# Side chains at an interface: a minibinder for a putative pre-16S rRNA nuclease

Target, a putative pre-16S rRNA nuclease from the Terrabacteria group: MRRGVRLAFDVGRARIGVAACDAQSILCTPVETLYRDKRGVGHLDDVDDLIDEYRPIEIIVGLPKNMDGTEGMSARDARKFARQVALRHRDIAVRLVDERLTTVSAHRALHESGRSMRSHRAVVDQVSAVLILELALEIEEKTGEPAGEQVSRKGPDGGHIRGLQR

Starting binder, 70 residues: SAEELLRELLESYVFISEMILEAVKEDVKEASDPEEAERIIRGGRKIARVVLEEYAKQFKRIIEEDRRER

The two are predicted to dock like this:
């Protein structure tokens, strides 16, 4: 298994839970909760700061599919977030990990119990991110391959380099 | 070191467990009847079990990695 820091994100409508592992990929702990900006970009600056601080080798985003495997608004939001991060950080792989592969009752119970609009919900969001990260590391250890679906890092020009590209 | 990782894991476990307990206590205060209160308590117990099982996995992983590096 590859050794290095990962950041994992549990993407919700109002909040994003963050977890990280250590440089040896042994300990997964909560980091913080990001609050989504109405304009949709302010929290991405916070993600940039986390990436600068943690220097991850990979970014994991939970993919909250419906139990029948279909994708609703939550899954579409997670995919949009993952794409935005991948385009901003083209040197780091961003992977979507199917959350149904976690213990479903545990993940659901954490979110249902986090009814406080303050620190309790923020803590539950962060623990959910820890569970997603643990799943990704377990999959990679068992299979020898990175977990989940890699998000495209190519811009609109499909790899063409123009002097005005960011 | 393994000792630093184990200390961090324990502190994280205690913090999360206290937050779960506080959330359960707040929800029970607002329960409309004893059956709702019982469901809230059972839910809190399930969450606590999930957290414990997850942190037990991490504990074992820290010990396993420490043995390999000795």
């Amino acid at each position: 298994m590859r050794r290095g820091v990962r950041l994992a994100f549990d993407v919700g409508r109002a909040r994003i839970g963050v977890a990280a592992c250590d440089a040896q990929s042994i300990l997964c702990t909560p980091v913080e909760t990001l609050y989504r900006d109405k304009r949709g970009v302010g929290h991405l600056d916070d993600v940039d700061d986390l990436i600068d601080e943690y220097r991850p080798i990979e970014i994991i985003v939970g993919l909250p599919k419906n139990m029948d495997g279909t994708e609703g608004m939550s899954a579409r939001d997670a995919r949009k977030f993952a794409r935005q991060v991948a385009l901003r950080h083209r040197d780091i792989a961003v992977r979507l990990v199917d959350e149904r592969l976690t213990t479903v009752s545990a993940h659901r119970a954490l979110h249902e119990s986090g009814r406080s609009m303050r620190s309790h919900r923020a803590v539950v969001d962060q623990v959910s991110a820890v569970l997603i990260l643990e799943l990704a590391l377990e999959i990679e250890e068992k299979t020898g391959e990175p977990a989940g679906e890699q998000v495209s890092r190519k811009g609109p020009d499909g790899g063409h380099i123009r002097g005005l590209q960011r | 070191s393994a000792e630093e990782l184990l200390r961090e894991l324990l502190e994280s476990y205690v913090f999360i467990s206290e937050m779960i307990l506080e959330a359960v206590k707040e929800d029970v205060k607002e329960a409309s009847d004893p059956e709702e209160a019982e469901r809230i308590i059972r839910g809190g117990r399930k969450i606590a079990r999930v957290v414990l099982e997850e942190y037990a996995k991490q504990f074992k992983r820290i010990i396993e990695e420490d043995r390999r590096e000795r």

The binder's two helices lay across a site formed by the target's I26–P30 loop and strand, its helices bearing A106, S113, V123, V127 and E134, and the loop around H120. All structures and binding effects described here were computed, not measured in a laboratory.

## Step 1: D27E and Y55V

The D27E/Y55V variant was predicted to associate far less readily than the starting design. Binder D27, in helix 1, had no steady contact, and Y55, in helix 2, only grazed target P30. The variant could not be placed reliably, and those sparse contacts did not explain why.

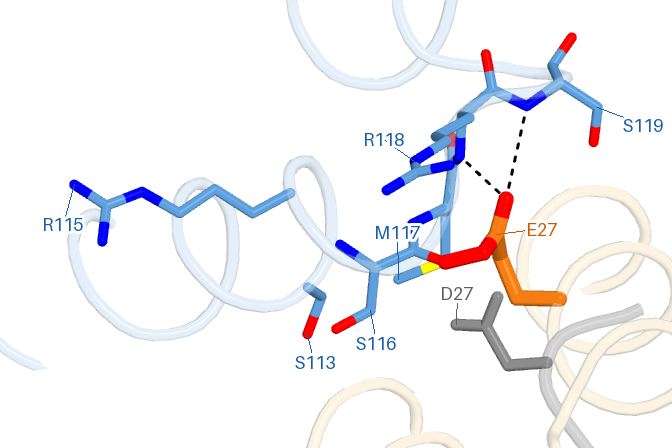
D27E near target S116 and M117–S119, with the old side chain gray, the new one orange and target residues blue. Each close-up shows one of several predicted models, with close polar atoms joined by dashes; the text goes by what most predictions agree on, which may be fewer bonds.

## Step 2: L9M, S12A, Q58R and R61H

For L9M, S12A, Q58R and R61H, predicted affinity fell, with the pose uncertain. Binder L9 had rested on target L27, and S12 had brushed P30. Binder Q58 and R61 had hydrogen-bonded to the backbone of target C28 and I26, respectively, and both had engaged E134. Such bonds depend on reach, which longer arginine and shorter histidine may have upset.

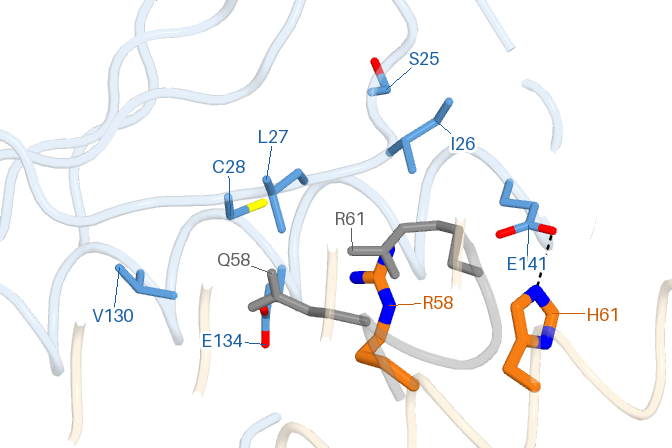
Q58R and R61H beside target S25–C28 and E134.

## Step 3: I16V, E22D, E54N and R61A

With I16V, E22D, E54N and R61A, the complex was expected to be much less stable, and no dependable pose emerged. Binder I16 had packed against target V127, and E54 against L131 and E134; E22 had no steady partner. Asparagine removed a negative charge near target E134, but alanine could supply neither R61's hydrogen bond nor its salt bridge, a possible cost.

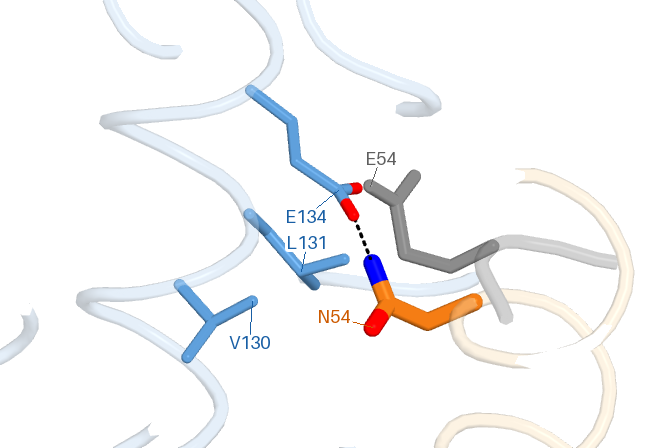
E54N beside target V130, L131 and E134.

## Step 4: A23E

With A23E, predicted binding got far better, and this became the best design so far. In helix 1, alanine had touched only target H120. Glutamate also packed against V123 and hydrogen-bonded to the backbone of target A122 and V123. Carboxylates suit the free backbone NH groups where a helix begins, which probably explained the gain. Binder M19, E30 and V51 also found contacts with target A122, R118 and V127, respectively.

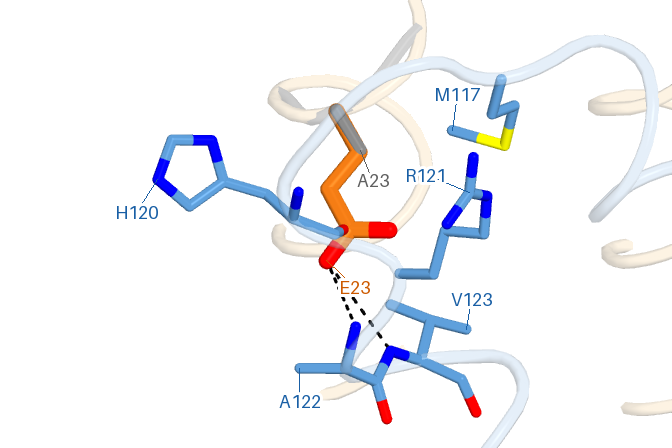
A23E beside target H120–V123, with the previous binder overlaid on the variant's pose.

## Step 5: F15Y and E30K

The binder bearing F15Y and E30K outperformed the best design so far in the predictions, and both mutations were kept. Binder F15 had lacked a steady contact; tyrosine lay against target P30 and hydrogen-bonded to Q126, which phenylalanine's ring cannot do. Binder K30 only grazed target R118, giving up E30's backbone hydrogen bond, while D27 gained a bond to target S119. The tyrosine was a plausible contributor but was not tested alone.

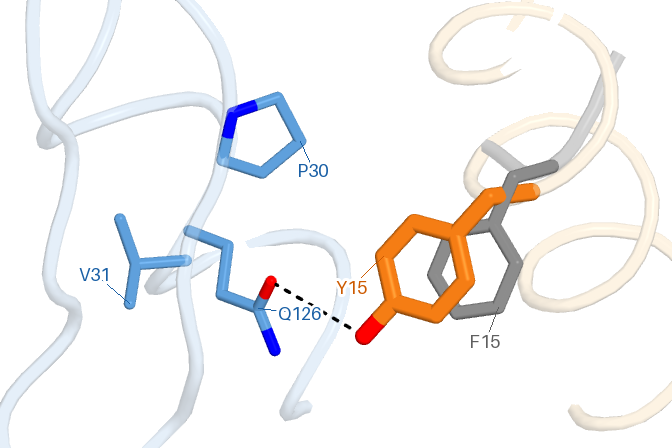
F15Y beside target P30, V31 and Q126.

## Step 6: E23A and D27A

Under E23A and D27A, predicted binding was severely impaired, and the pose became uncertain. Binder E23 had bonded to the backbone of target A122 and V123, and D27 to that of R118 and S119. Alanine's methyl group accepts no hydrogen bonds, so the loop probably lost its anchors, consistent with step 4.

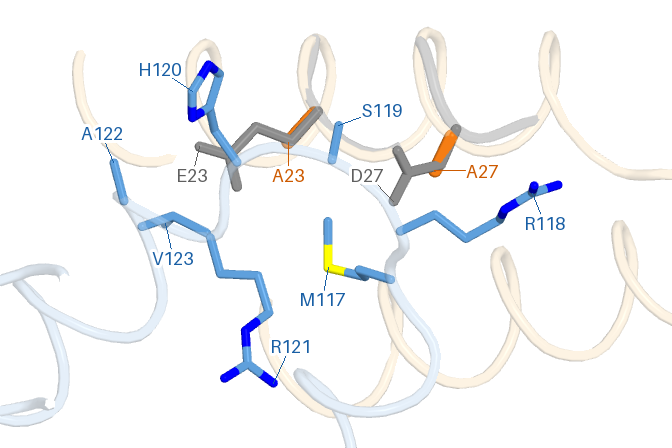
E23A and D27A beside target M117–V123, with the variant overlaid on the earlier pose.

## Step 7: S12Y, I40S, I47Q and E54Y

The S12Y/I40S/I47Q/E54Y variant was predicted to associate far less readily, without a reliable pose. Binder S12 had sat against target T29 and E54 against V130, L131 and E134, where rings may have been too bulky. Binder I40 had skimmed target S116, and I47 had covered L110 and S113; both lost hydrophobic surface.

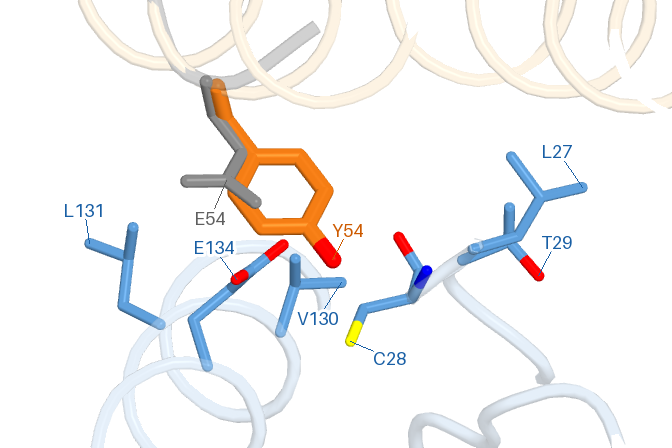
E54Y near target V130, L131 and E134, with the variant overlaid on the earlier pose.

## Step 8: I20R, V24I, A31L and Y55L

For I20R, V24I, A31L and Y55L, computed affinity fell sharply, and the binder's placement was doubtful. Only binder I20 had made a firm contact, with target V123. A charge against that hydrophobic side chain was a likely liability, though the other mutations may have contributed.

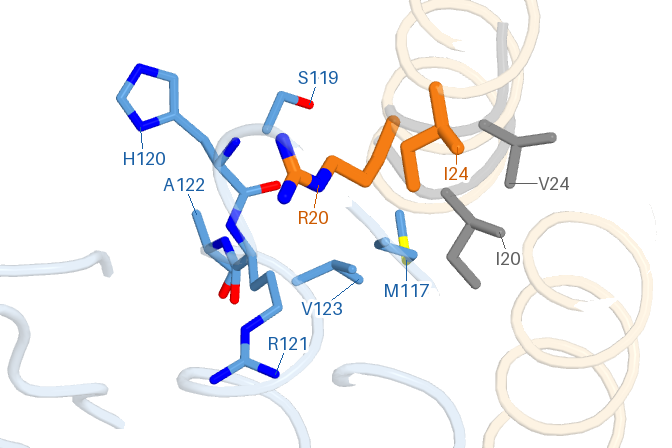
I20R and V24I near target M117 and S119–V123, with the variant overlaid on the earlier pose.

## Step 9: K29R

With K29R, the complex was expected to be about as stable as before. This helix 1 position kept its positive charge, and neither side chain steadily touched the target. The mutation was not retained.

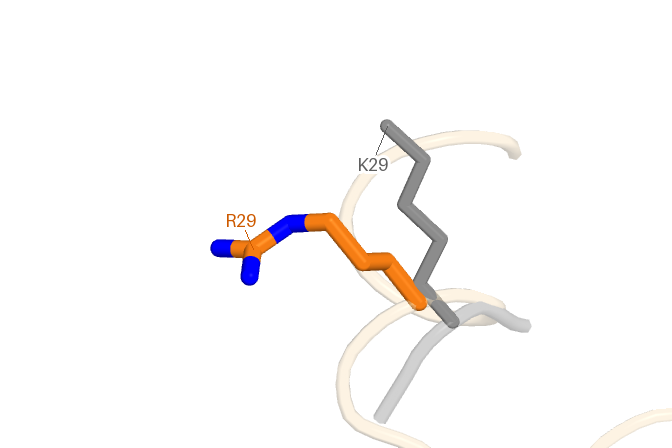
K29R, with no target residue near enough to show.

## Step 10: L9Y, K30F, E36L and Q58M

With L9Y, K30F, E36L and Q58M, predicted binding got far worse, and no trustworthy pose was found. Binder L9 had packed against target L27, while K30 had been marginal. Leucine could not replace binder E36's salt bridge to target R118, nor methionine Q58's hydrogen bonds to C28 and E134. Losing these polar pairings may have mattered.

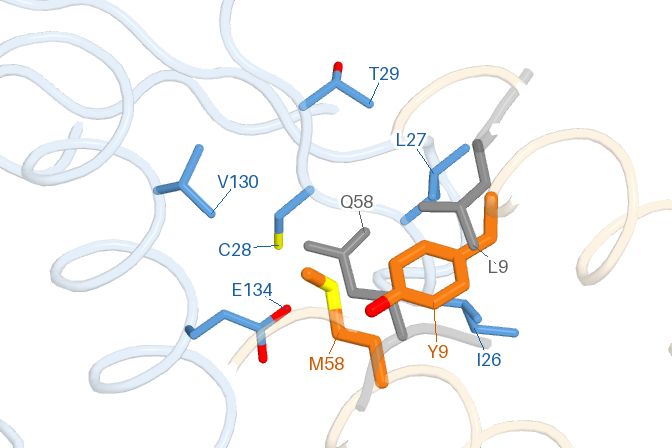
Q58M and L9Y near target I26–T29, V130 and E134.

## Step 11: M19Y and K46R

The binder bearing M19Y and K46R was predicted to underperform the best design so far by a wide margin. Binder R46 gained a salt bridge to target E112, where lysine had only brushed S113. However, Y19 kept just V123 of methionine's target partners, losing A122. The Y15 bond to target Q126 and the K57 bridge to E134 also disappeared. The rigid ring may have disturbed the neighboring fit.

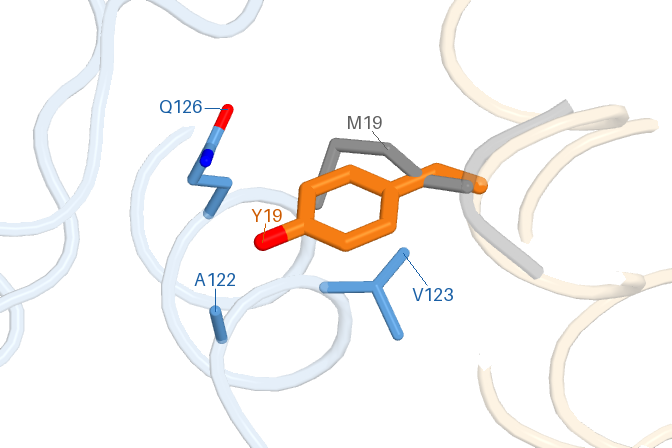
M19Y beside target A122, V123 and Q126.

## Step 12: I16K and I47V

Under I16K and I47V, predicted binding was impaired, and the pose changed. Binder I16 had covered target P30, V123 and V127, and I47 had met L110 and S113. Neither replacement held a steady contact, suggesting that lysine was too polar for its patch, valine too short, or both.

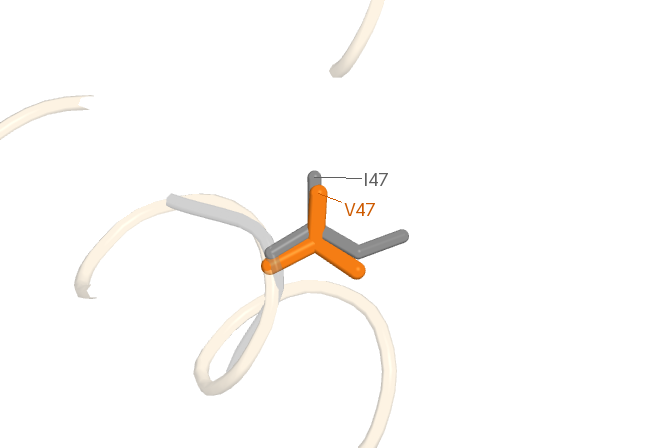
I47V, with the previous binder overlaid on the variant's pose and no target residue near enough to show.

## Step 13: L5V and I16M

The L5V/I16M variant was predicted to associate far less readily. Binder V5 kept target L27 but lost I26, and M16 kept P30 and V123 but lost V127. The Y15 bond to target Q126 and Q58's packing on L27 also went. Both replacements were hydrophobic, so shape probably mattered too.

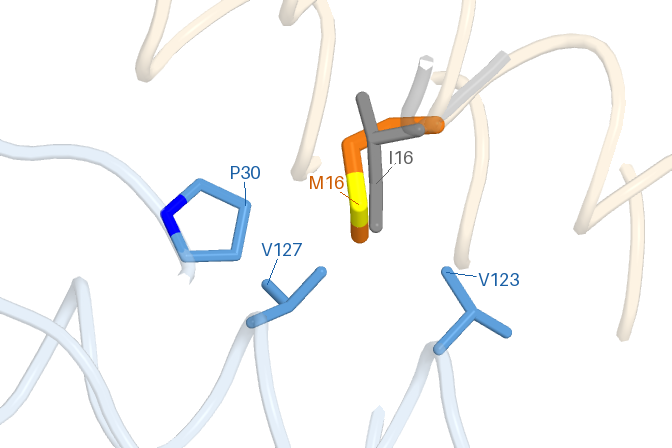
I16M beside target P30, V123 and V127.

## Step 14: M19L, G43A, E54D and R61K

For M19L, G43A, E54D and R61K, predicted affinity rose, and all were carried forward. Binder L19 kept target A122 and V123, while A43 rested on S113, which glycine had only skimmed; alanine also favors helices. Binder D54 gave up glutamate's packing and remained near the like-charged target E134. Binder K61 kept the backbone bond to target I26 but lost the E134 salt bridge. With contacts both gained and lost, no single mutation could be credited.

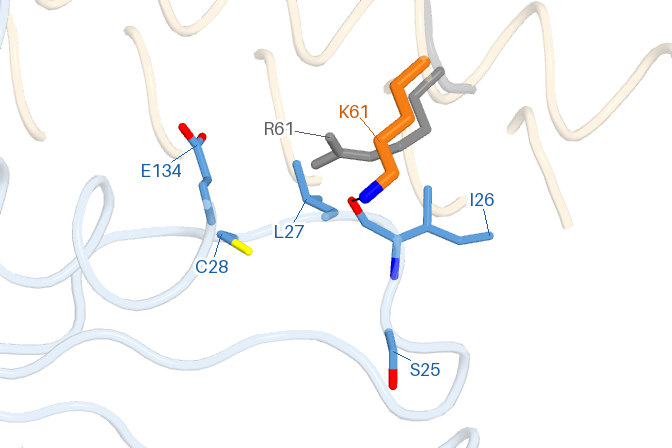
R61K beside target S25–C28 and E134.

## Step 15: Y15K and D54E

With Y15K and D54E, the complex was expected to be less stable. Binder E54 regained packing on target V130 and L131, still near E134, and V50 reached target L110. Binder K15, however, lost tyrosine's contacts with target P30 and Q126, which may have outweighed those gains.

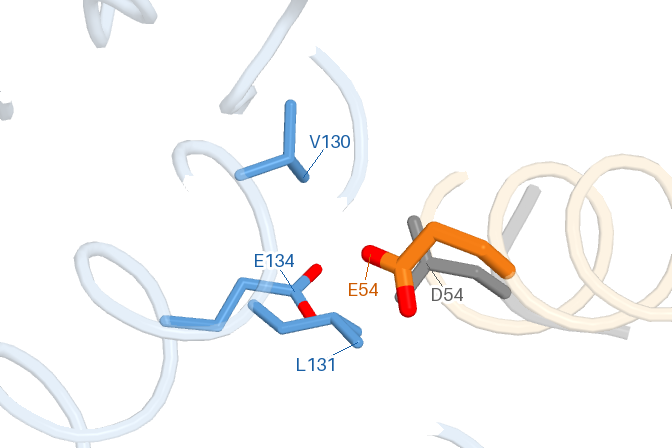
D54E beside target V130, L131 and E134.

## Step 16: Y15T and K61Y

With Y15T and K61Y, predicted binding got far worse, leaving the pose in doubt. Threonine has a hydroxyl but probably lacked tyrosine's reach toward target P30 and Q126. Binder Y61 replaced a flexible amine that had bonded to the backbone of target I26. Either change could have been costly.

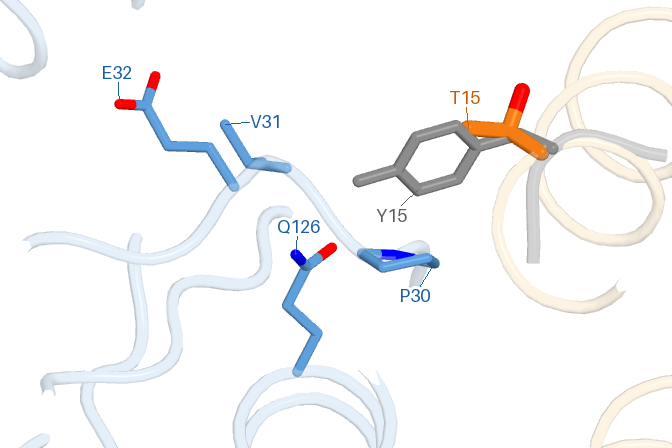
Y15T near target P30–E32 and Q126, with the variant overlaid on the earlier pose.

## Step 17: E65A

The binder bearing E65A was predicted to perform like the best design so far and was not adopted. Alanine touched target I26 as glutamate had, suggesting that the carboxylate added little late in helix 2.

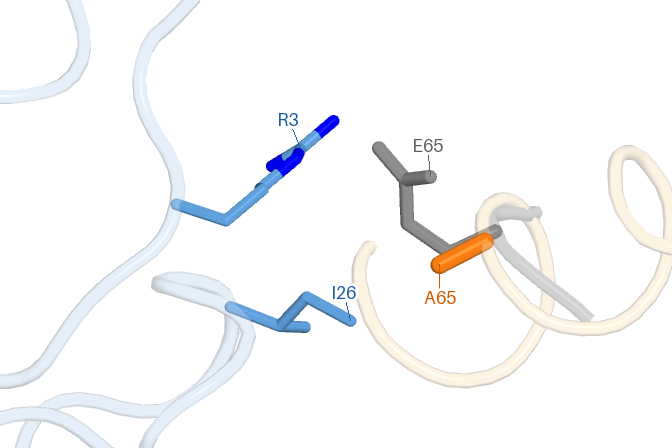
E65A beside target R3 and I26.

## Step 18: E69R

Under E69R, predicted binding was essentially preserved. Near the binder's C-terminus, glutamate had grazed target Q24, and arginine grazed Q24 and I26. Such light contact apparently made charge unimportant, and the mutation was left behind.

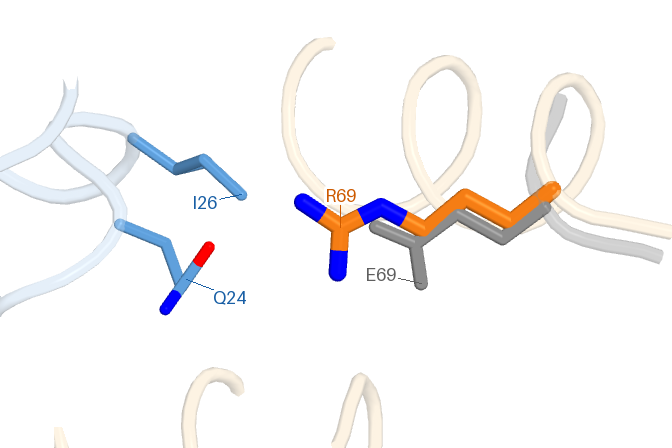
E69R near target Q24 and I26.

## What the target wants from a binder

The best design came from step 14 and combined F15Y, M19L, A23E, E30K, G43A, E54D and R61K. It had a confidently modelled interface and was predicted to bind far better than the start.

Final sequence: SAEELLRELLESYVYISELILEEVKEDVKKASDPEEAERIIRAGRKIARVVLEDYAKQFKKIIEEDRRER

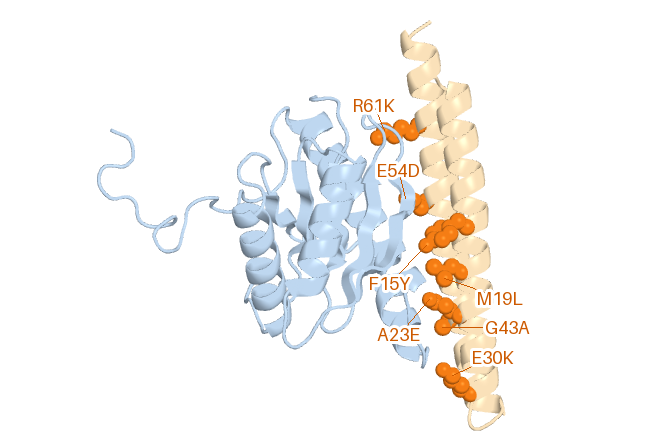
The final complex, with the target pale blue, the binder pale orange and side chains differing from the start shown as orange spheres.

The predictions favored carboxylates at binder positions 23 and 27, bonding to the backbone of the target's R118–V123 stretch, with binder E36 pairing with target R118. Only A23E improved predicted binding as an isolated mutation; the other preferences were inferred from combined changes and contacts.

They also favored well-fitted aliphatic side chains: binder L5 and L9 at the target's I26–L27 loop, and I16, L19, I20, I47 and V51 around target L110, V123 and V127, with small A43 against S113. Binder Y15 offered a ring for target P30 and a hydroxyl for Q126, while Q58 and K61 donated hydrogen bonds to the backbone of target C28 and I26.

Binder positions 29, 65 and 69 tolerated the changes tried. The predictions argued against stripping the polar anchors, shortening the hydrophobic contacts, putting charges at binder positions 16 or 20, or placing bulky rings at 12, 19 or 54.